# Reshaping a minibinder for a Chitinibacteraceae host attachment protein

The starting design is a 69-residue minibinder that lays a short strand alongside a strand of its target, a host attachment protein from Chitinibacteraceae (possibly just one domain of it). All structures and binding changes here are computed, and none has been confirmed by measurement.

Target sequence: MTKTWILAADASRARIFEVDGRTRLREIESFAHPEGRAQNREINTDAEGRYNSGSQAQGHSSQPKLDAAQHEAERFSRSLGGYLEQARVEHRYERLCLFAPPRFLGLMRSQLSKEAQRMVQEEVPKDISQLGMQEIADYLKRHGTLH

Starting binder: QRKKAIEELKKTFTPEELEAFEAMFESGDYKIKADGEIKFDPDNPNRPIFEKNPEAYQKFAALAYLLMQ

Predicted starting complex, target first:
Amino acid sequence: MTKTWILAADASRARIFEVDGRTRLREIESFAHPEGRAQNREINTDAEGRYNSGSQAQGHSSQPKLDAAQHEAERFSRSLGGYLEQARVEHRYERLCLFAPPRFLGLMRSQLSKEAQRMVQEEVPKDISQLGMQEIADYLKRHGTLH
Amino acid sequence: QRKKAIEELKKTFTPEELEAFEAMFESGDYKIKADGEIKFDPDNPNRPIFEKNPEAYQKFAALAYLLMQ
């Protein structure tokens, strides 16, 4: 029986579901990364980049709040990548489907080993991590992921 | 660099294509198969713009890839 894992994630949370055969969706792991949300209050001050009246283009520095958010997303994606690699070595899944917003999807892809990447069957650039279980099951059937 | 490539590629889109791309990219109404093929959500009304025109399809794929790097 082929075990398919579905990662539904964004920069602050991740949920992993197992599909047994093609019929049942079961949530098997849940992860939280509150630093992706809680630190936004400290970052809410504007760091929108540089304003210059058409002179010094030293302002190619990224905005501090965007850098911090990217750093936390990278930390979280690395942690998830490690989990998925360990699970792969343990043969807990043979197929992987990734659902995440586009930027986080790219990060997850970069954090997977070559072996784990070969198990990826589909990548869907959509954040479904906030949906209820029935909504996720319905979405996956409409998308053809469950069949 | 990547930002410049994105802006140059967007210039090759018609206004209708760009508006449709932004709606589909924001909604995530597409998926990328293991072989790199893009499949569009059958219920998204912008699907025919990209699915029926090989040039538009290739522009969609290229821009989506750049934005996801």

Residues numbered above 100 always belong to the target, and replacements are always in the binder. The binder's Ile32 and Ala34 pair backbone to backbone with Glu123 and Gln121. Lys31 and Lys33 form salt bridges with Glu122, and Tyr30 rests on Pro125. To one side, Phe25 and Met68 cover Pro102 on a target helix. Acidic loop residues supply further salt bridges, Asp29 with Lys126, and Asp41 and Asp43 with Arg142.

Each step makes one or more replacements in the parent, the best design so far, and is judged against it.

## 1. Ile32His/Asp43Trp/Met68Glu

With these replacements, is binding tightened or loosened? Greatly loosened, the prediction says.

The variant has no reliable pose. In the parent, Ile32 pairs with Glu123, loop residue Asp43 bridges to Arg142, and Met68 in the fourth helix lies on Pro102 and Leu105. Removing a salt bridge or putting a charge on a nonpolar patch could each be costly, but the effects cannot be separated.

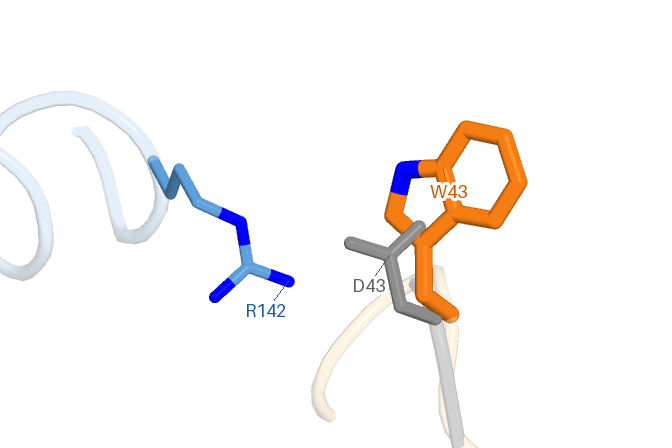
Asp43Trp near Arg142, with the variant laid onto the parent's pose and the old side chain in gray, the new in orange and target residues in blue. The close-ups each come from a single predicted structure, whose polar contacts are dashed; the text counts only contacts that most of the models share.

## 2. Ser27Asp/Lys31Thr

After Ser27Asp/Lys31Thr, does the binder attach better than before? Yes, it is predicted to attach better.

At the end of the second helix, Asp27 keeps serine's backbone hydrogen bond with Lys126, and Gly28 adds another. Thr31 gives up lysine's salt bridge with Glu122 and hydrogen bond to His143, yet still packs against Glu122 and Val124. Threonine suits strands, and an acid may suit the neighborhood of Lys126, so either could be helping. Both are carried forward.

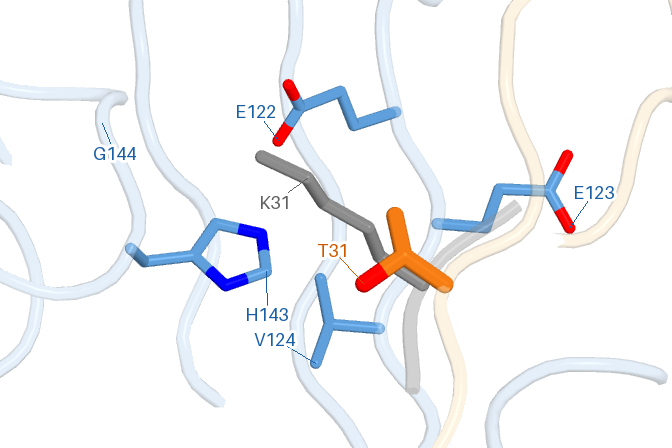
Lys31Thr beside the target's Glu122, Val124 and His143.

## 3. Phe25His/Asp41Leu

Does Phe25His/Asp41Leu make the binder bind better? No, computed binding stays about the same.

His25 takes over phenylalanine's place on Pro102. Asp41 has no steady contact in this parent, whereas Leu41 reaches Arg142 and His143. The binder shifts: Lys126 loses its bonds with Asp27, Gly28 and Asp29 and gains one with Glu26, while Arg2 settles against the like-charged Arg103. Gains and losses seem to cancel, and the parent stays.

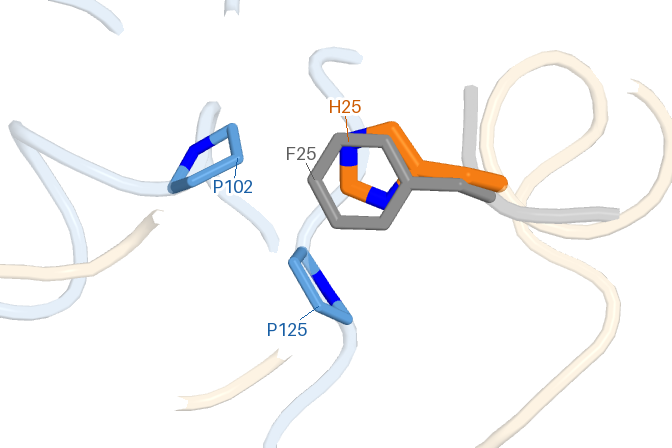
Phe25His near Pro102 and Pro125, with the old binder laid onto the new pose.

## 4. Asp29Tyr/Ile32His/Ala34Val

Up, down or flat: binding after these three replacements? Sharply down, as modelled.

No convincing complex emerges. Tyrosine cannot reproduce the salt bridge from Asp29 to Lys126, and the other replacements alter the residues that pair with Glu123 and Gln121. Any of the three might be responsible.

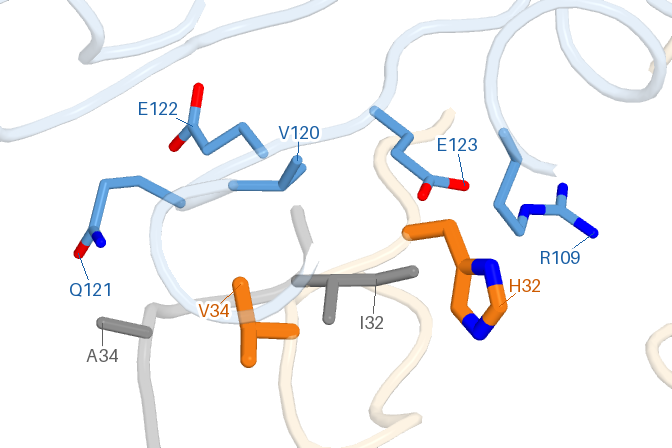
Ile32His/Ala34Val along the target's Val120 to Glu123, with Arg109 nearby.

## 5. Glu26Asn/Lys33Leu/Met68Lys

If the binder carried this trio, would binding get stronger? No, it is expected to weaken severely.

The placement becomes uncertain. Neutral side chains replace the charges that link Glu26 to Arg103 and Lys33 to Glu122. Meanwhile, lysine brings a positive charge to methionine's spot on Pro102, close to the target's Arg109. All are plausible costs, and none is isolated.

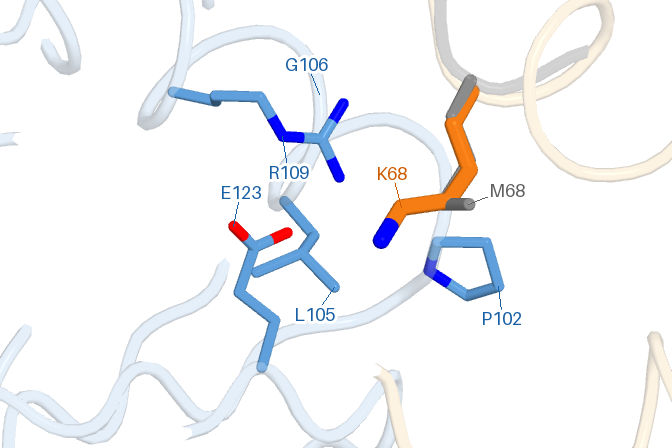
Met68Lys near Pro102, Leu105 and Arg109, with the variant laid onto the parent's pose.

## 6. Ala64Val

Does Ala64Val tighten or loosen binding? It loosens it, going by the prediction.

Neither side chain at this fourth-helix position touches the target steadily. Met68 gains contact with Leu105, while Gly28 loses its bond with Lys126. The bulkier valine may act indirectly, through the binder's own packing.

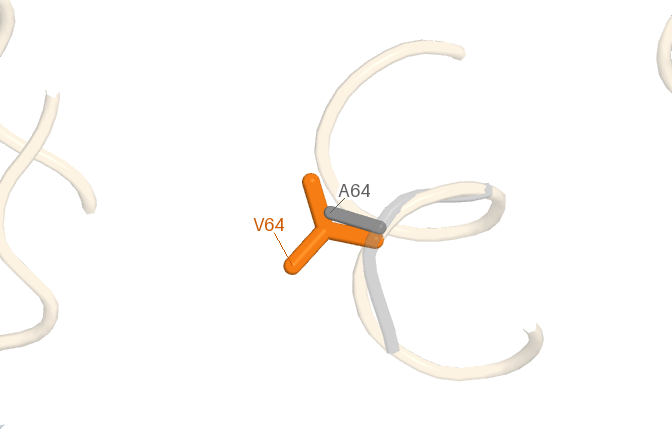
Ala64Val, with no target residue close enough to draw.

## 7. Asp41Leu

Does the binder attach better with Asp41Leu alone? No, it is predicted to attach far less well.

Aspartate has no steady target contact to lose here, yet the leucine variant finds no dependable pose. The contacts do not explain this.

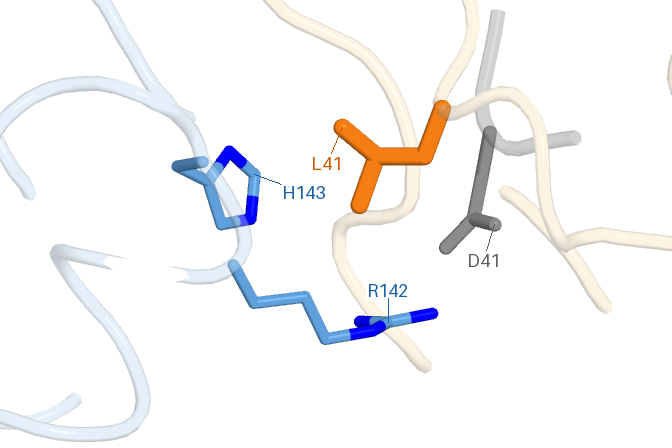
Asp41Leu near Arg142 and His143.

## 8. Ile32Phe

Does Ile32Phe improve binding? Yes, predicted binding goes up.

Phe32 preserves the backbone pairing with Glu123 and also packs against that residue, probably because the ring covers more of the neighboring strand. Lys33 gains packing on Glu122 and Met68 on Leu105, although the bond from Gly28 to Lys126 goes. Phe32 joins the parent.

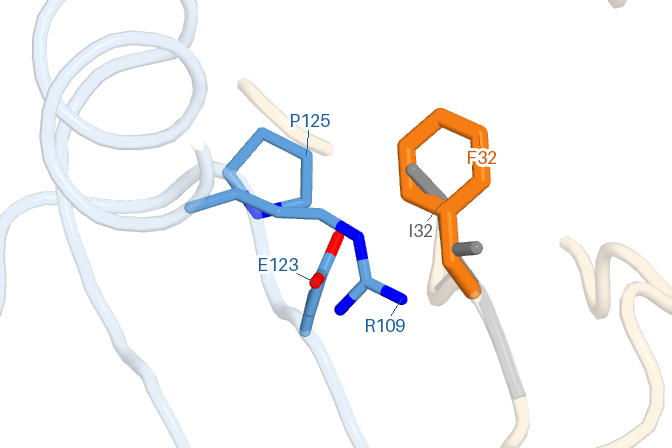
Ile32Phe among the target's Arg109, Glu123 and Pro125.

## 9. Ala34Leu

Is binding up, down or flat after Ala34Leu? Far down, in the calculation.

Ala34 sits just past the binder's strand, packed on Gln121 and hydrogen bonded to its backbone. With leucine, no clear pose survives. The likely reading is that such a close approach leaves little room for a larger side chain, which would also fit the valine in step 4.

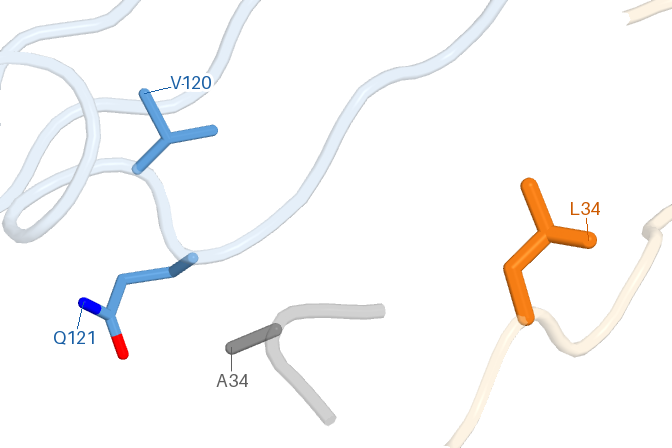
Ala34Leu beside Val120 and Gln121, with the variant laid onto the parent's pose.

## 10. Asp41Leu

Would Asp41Leu strengthen binding now that the parent has Phe32? No, modelled binding would weaken drastically.

As in step 7, Asp41 holds no steady contact and the leucine variant cannot be placed with confidence. Aspartate might support the binder's loop shape, but that is only a guess.

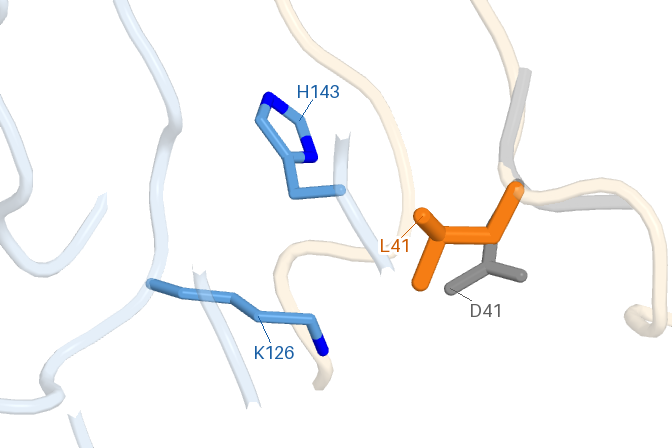
Asp41Leu near Lys126 and His143, with the variant laid onto the parent's pose.

## 11. Phe25His/Asp41Leu

With this pair on the Phe32 parent, is binding tightened or loosened? Much loosened, by the look of the model.

Leu41 reaches Arg142 and His143, but His25 only grazes Pro102. Lys126 trades Asp27 and Asp29 for Glu26, Asp27 turns to Tyr139, and Arg2 meets Arg103. The same pair was neutral in step 3, and the parents differ only at position 32, so Phe32 may fit this arrangement poorly.

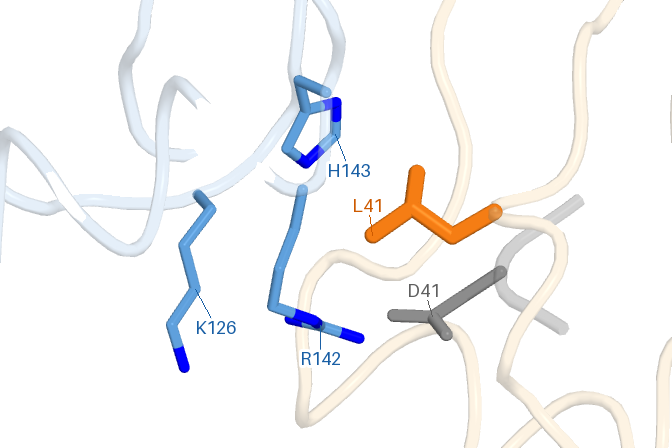
Asp41Leu with the target's Lys126, Arg142 and His143.

## 12. Phe25His

After Phe25His alone, does the binder attach better? No, its predicted attachment is far poorer.

Histidine still lies on Pro102, but Asp29 loses its salt bridge with Lys126, and the binder's Glu7 comes near a like charge, the target's Glu48. A new backbone hydrogen bond between Gln69 and Arg103 apparently cannot compensate. On this parent, the smaller, more polar ring seems to unsettle contacts beyond its own.

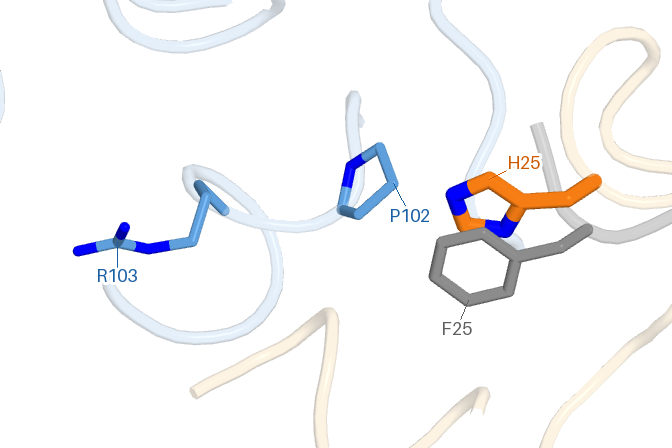
Phe25His beside Pro102 and Arg103.

## 13. Glu7Ala

Does Glu7Ala make the binder bind better? No, expected binding is about unchanged.

Neither glutamate nor alanine at this first-helix position makes a lasting target contact, which fits the flat result. The parent keeps Glu7.

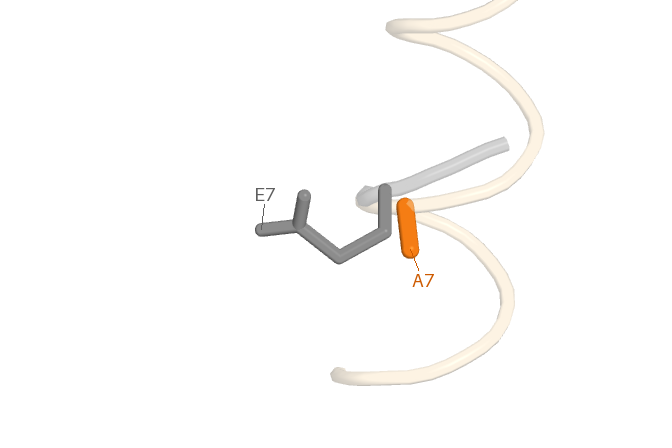
Glu7Ala, with no target residue within drawing range.

## 14. Phe25His/Phe32Ile/Ala64Val

Up, down or flat after these three together? Up, according to the prediction.

The binder shifts. His25 stays on Pro102, the restored Ile32 both pairs with and packs against Glu123, and Val64 just brushes Pro125. Glu26 takes over Lys126 from Asp27 and Asp29, Gly28 bonds with Tyr139, and Arg2 packs on Arg103, while Lys33 loses its packing on Glu122.

Phe25His and Ala64Val each hurt alone on earlier parents, and Phe32Ile undoes an earlier gain. The benefit therefore seems to come from the combination in its new pose. All three are carried forward.

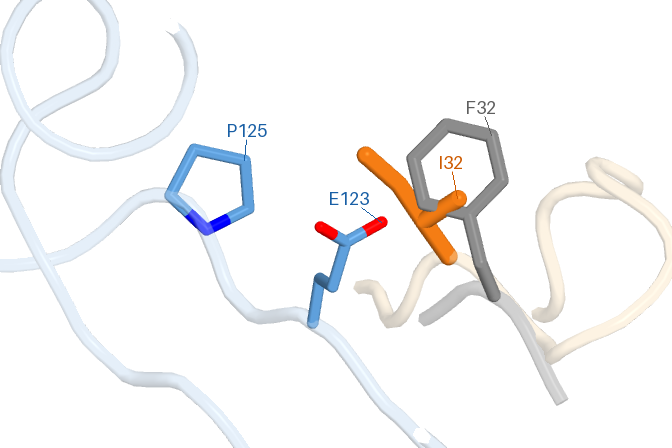
Phe32Ile next to Glu123 and Pro125.

## 15. Tyr30Thr

If the binder carried Tyr30Thr, would it bind more strongly? No, computed binding would weaken instead.

Tyr30 packs on Pro125, whereas threonine makes only glancing contact with Glu123, Val124 and Pro125. Aromatic rings stack well against proline, and threonine is probably too short to cover it.

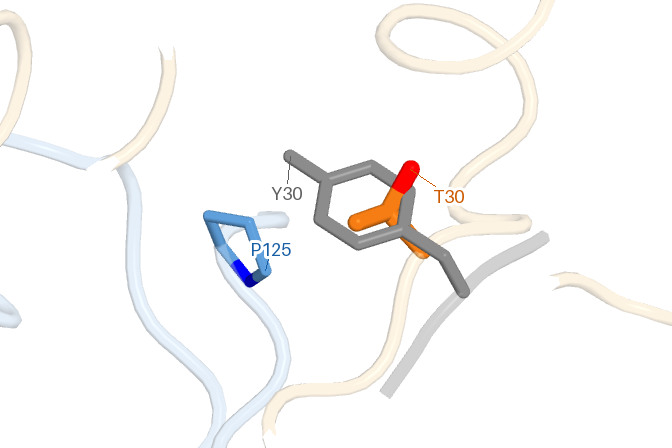
Tyr30Thr beside Pro125.

## 16. Asp29Ile/Leu67Met

Is binding tightened or loosened with Asp29Ile/Leu67Met? Heavily loosened, as predicted.

In the shifted pose, Asp29 forms a salt bridge with Arg142. Isoleucine makes no steady contact, and neighboring Gly28 loses a backbone hydrogen bond with His143. Met67 packs on Pro102 as leucine does. That makes the loop replacement the likelier cause, though it is not tested alone.

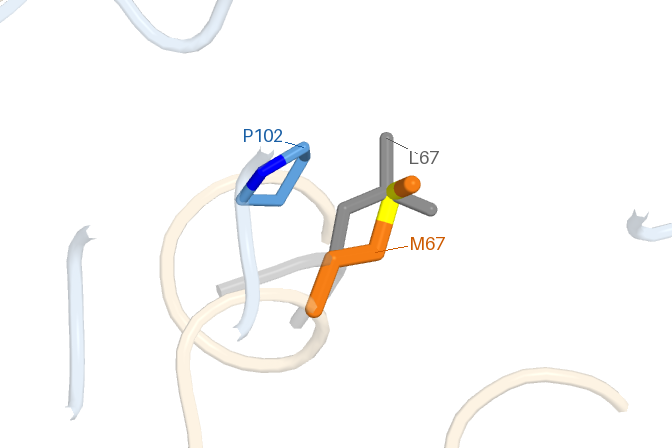
Leu67Met against Pro102.

## 17. Gln1Met/Glu26Asp/Ile32Tyr

Does the binder attach better after these replacements? No, it is modelled as attaching much less well.

The variant lacks a trustworthy pose. Gln1 has no steady contact to lose. Aspartate shortens the helix residue that bonds with Lys126, and tyrosine puts a large ring where Ile32 meets Glu123. Crowding there would echo step 11, but the blame cannot be assigned.

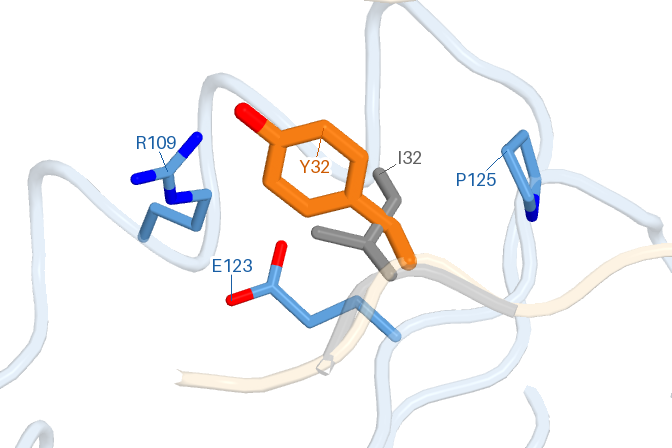
Ile32Tyr near Arg109, Glu123 and Pro125.

## 18. Glu26Tyr/Ala34His/Met68Tyr

Does this trio improve binding? No, predicted binding is far worse.

Three rings arrive and no settled pose remains. They replace Glu26 at Lys126, the small Ala34 at Gln121, and Met68, which now nestles against Pro102, Leu105, Gly106 and Arg109. Step 9 makes His34 a suspect, though a rigid tyrosine may also fit poorly where flexible methionine lies.

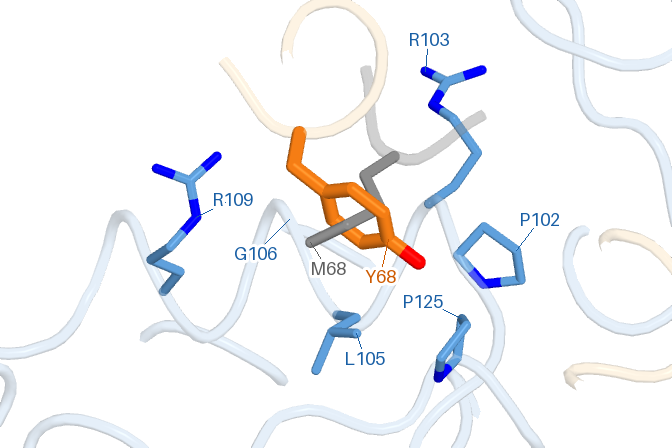
Met68Tyr with the target's Pro102, Leu105, Gly106 and Arg109.

## 19. Asp41Leu

Up, down or flat: binding after Asp41Leu on the shifted parent? Up, the calculation says.

Here Asp41 has a salt bridge with Arg142. Leucine trades it for packing on Arg142 and His143, while Asp43 picks up a salt bridge with that arginine and Asp27 gains a backbone hydrogen bond with Tyr139. Unlike the parents in steps 7 and 10, this one may already hold the loop where leucine can fit, with nearby acids to satisfy the charge. Leu41 is kept.

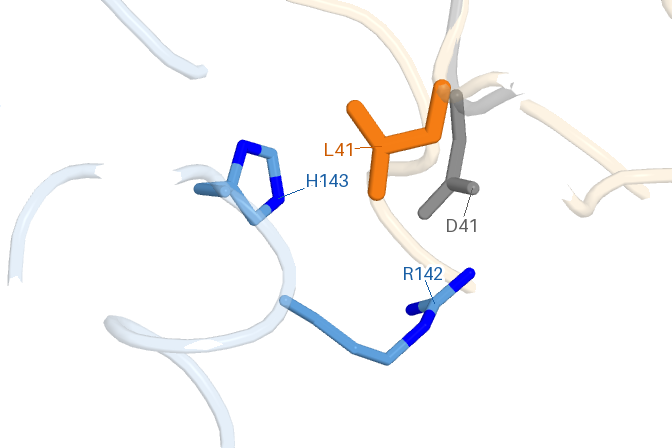
Asp41Leu beside Arg142 and His143.

## The best design

The step 19 design, Phe25His/Ser27Asp/Lys31Thr/Asp41Leu/Ala64Val relative to the start, is the best overall. It has a confidently modelled interface and is predicted to bind far better than the starting design.

Final binder: QRKKAIEELKKTFTPEELEAFEAMHEDGDYTIKADGEIKFLPDNPNRPIFEKNPEAYQKFAALVYLLMQ

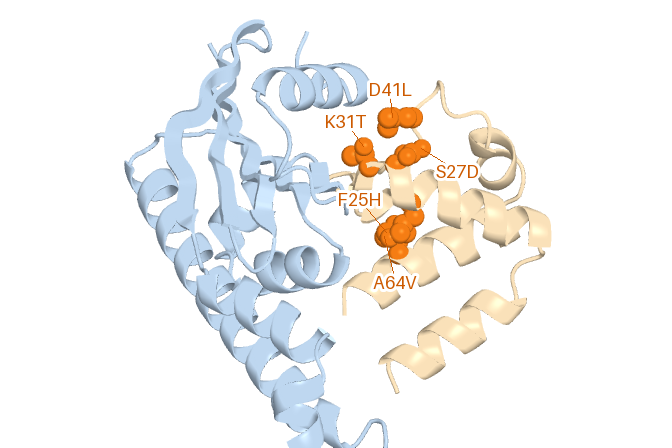
The final complex, with the target in pale blue, the binder in pale orange and side chains that differ from the start as orange spheres.

## What this target wants

The predictions favor a binder strand paired with the target's Gln121 to Glu123. Along it, they favor an aromatic residue at position 30 over Pro125, a compact threonine at 31, a nonpolar side chain at 32 and a small one at 34, with Lys33 facing Glu122. At 32, phenylalanine helps in the earlier pose, while isoleucine serves in the shifted one.

On one flank, Leu67, Met68 and the ring at 25 cover Pro102, with methionine extending along the target helix. On the other, the favored arrangement offers Arg142 acids at 29 and 43 and leucine packing at 41, while residues 26 to 28 make backbone hydrogen bonds with Lys126, Tyr139 and His143.

The predictions argue against enlarging Ala34 or shrinking Tyr30. More tentatively, since these changes only come in groups, they disfavor removing the charge at 29, polar rings at 32, and charged or aromatic residues at 68. His25, Leu41 and Val64 should not be transplanted singly on trust: each lowers predicted binding alone on an earlier parent, yet all three belong to the best design.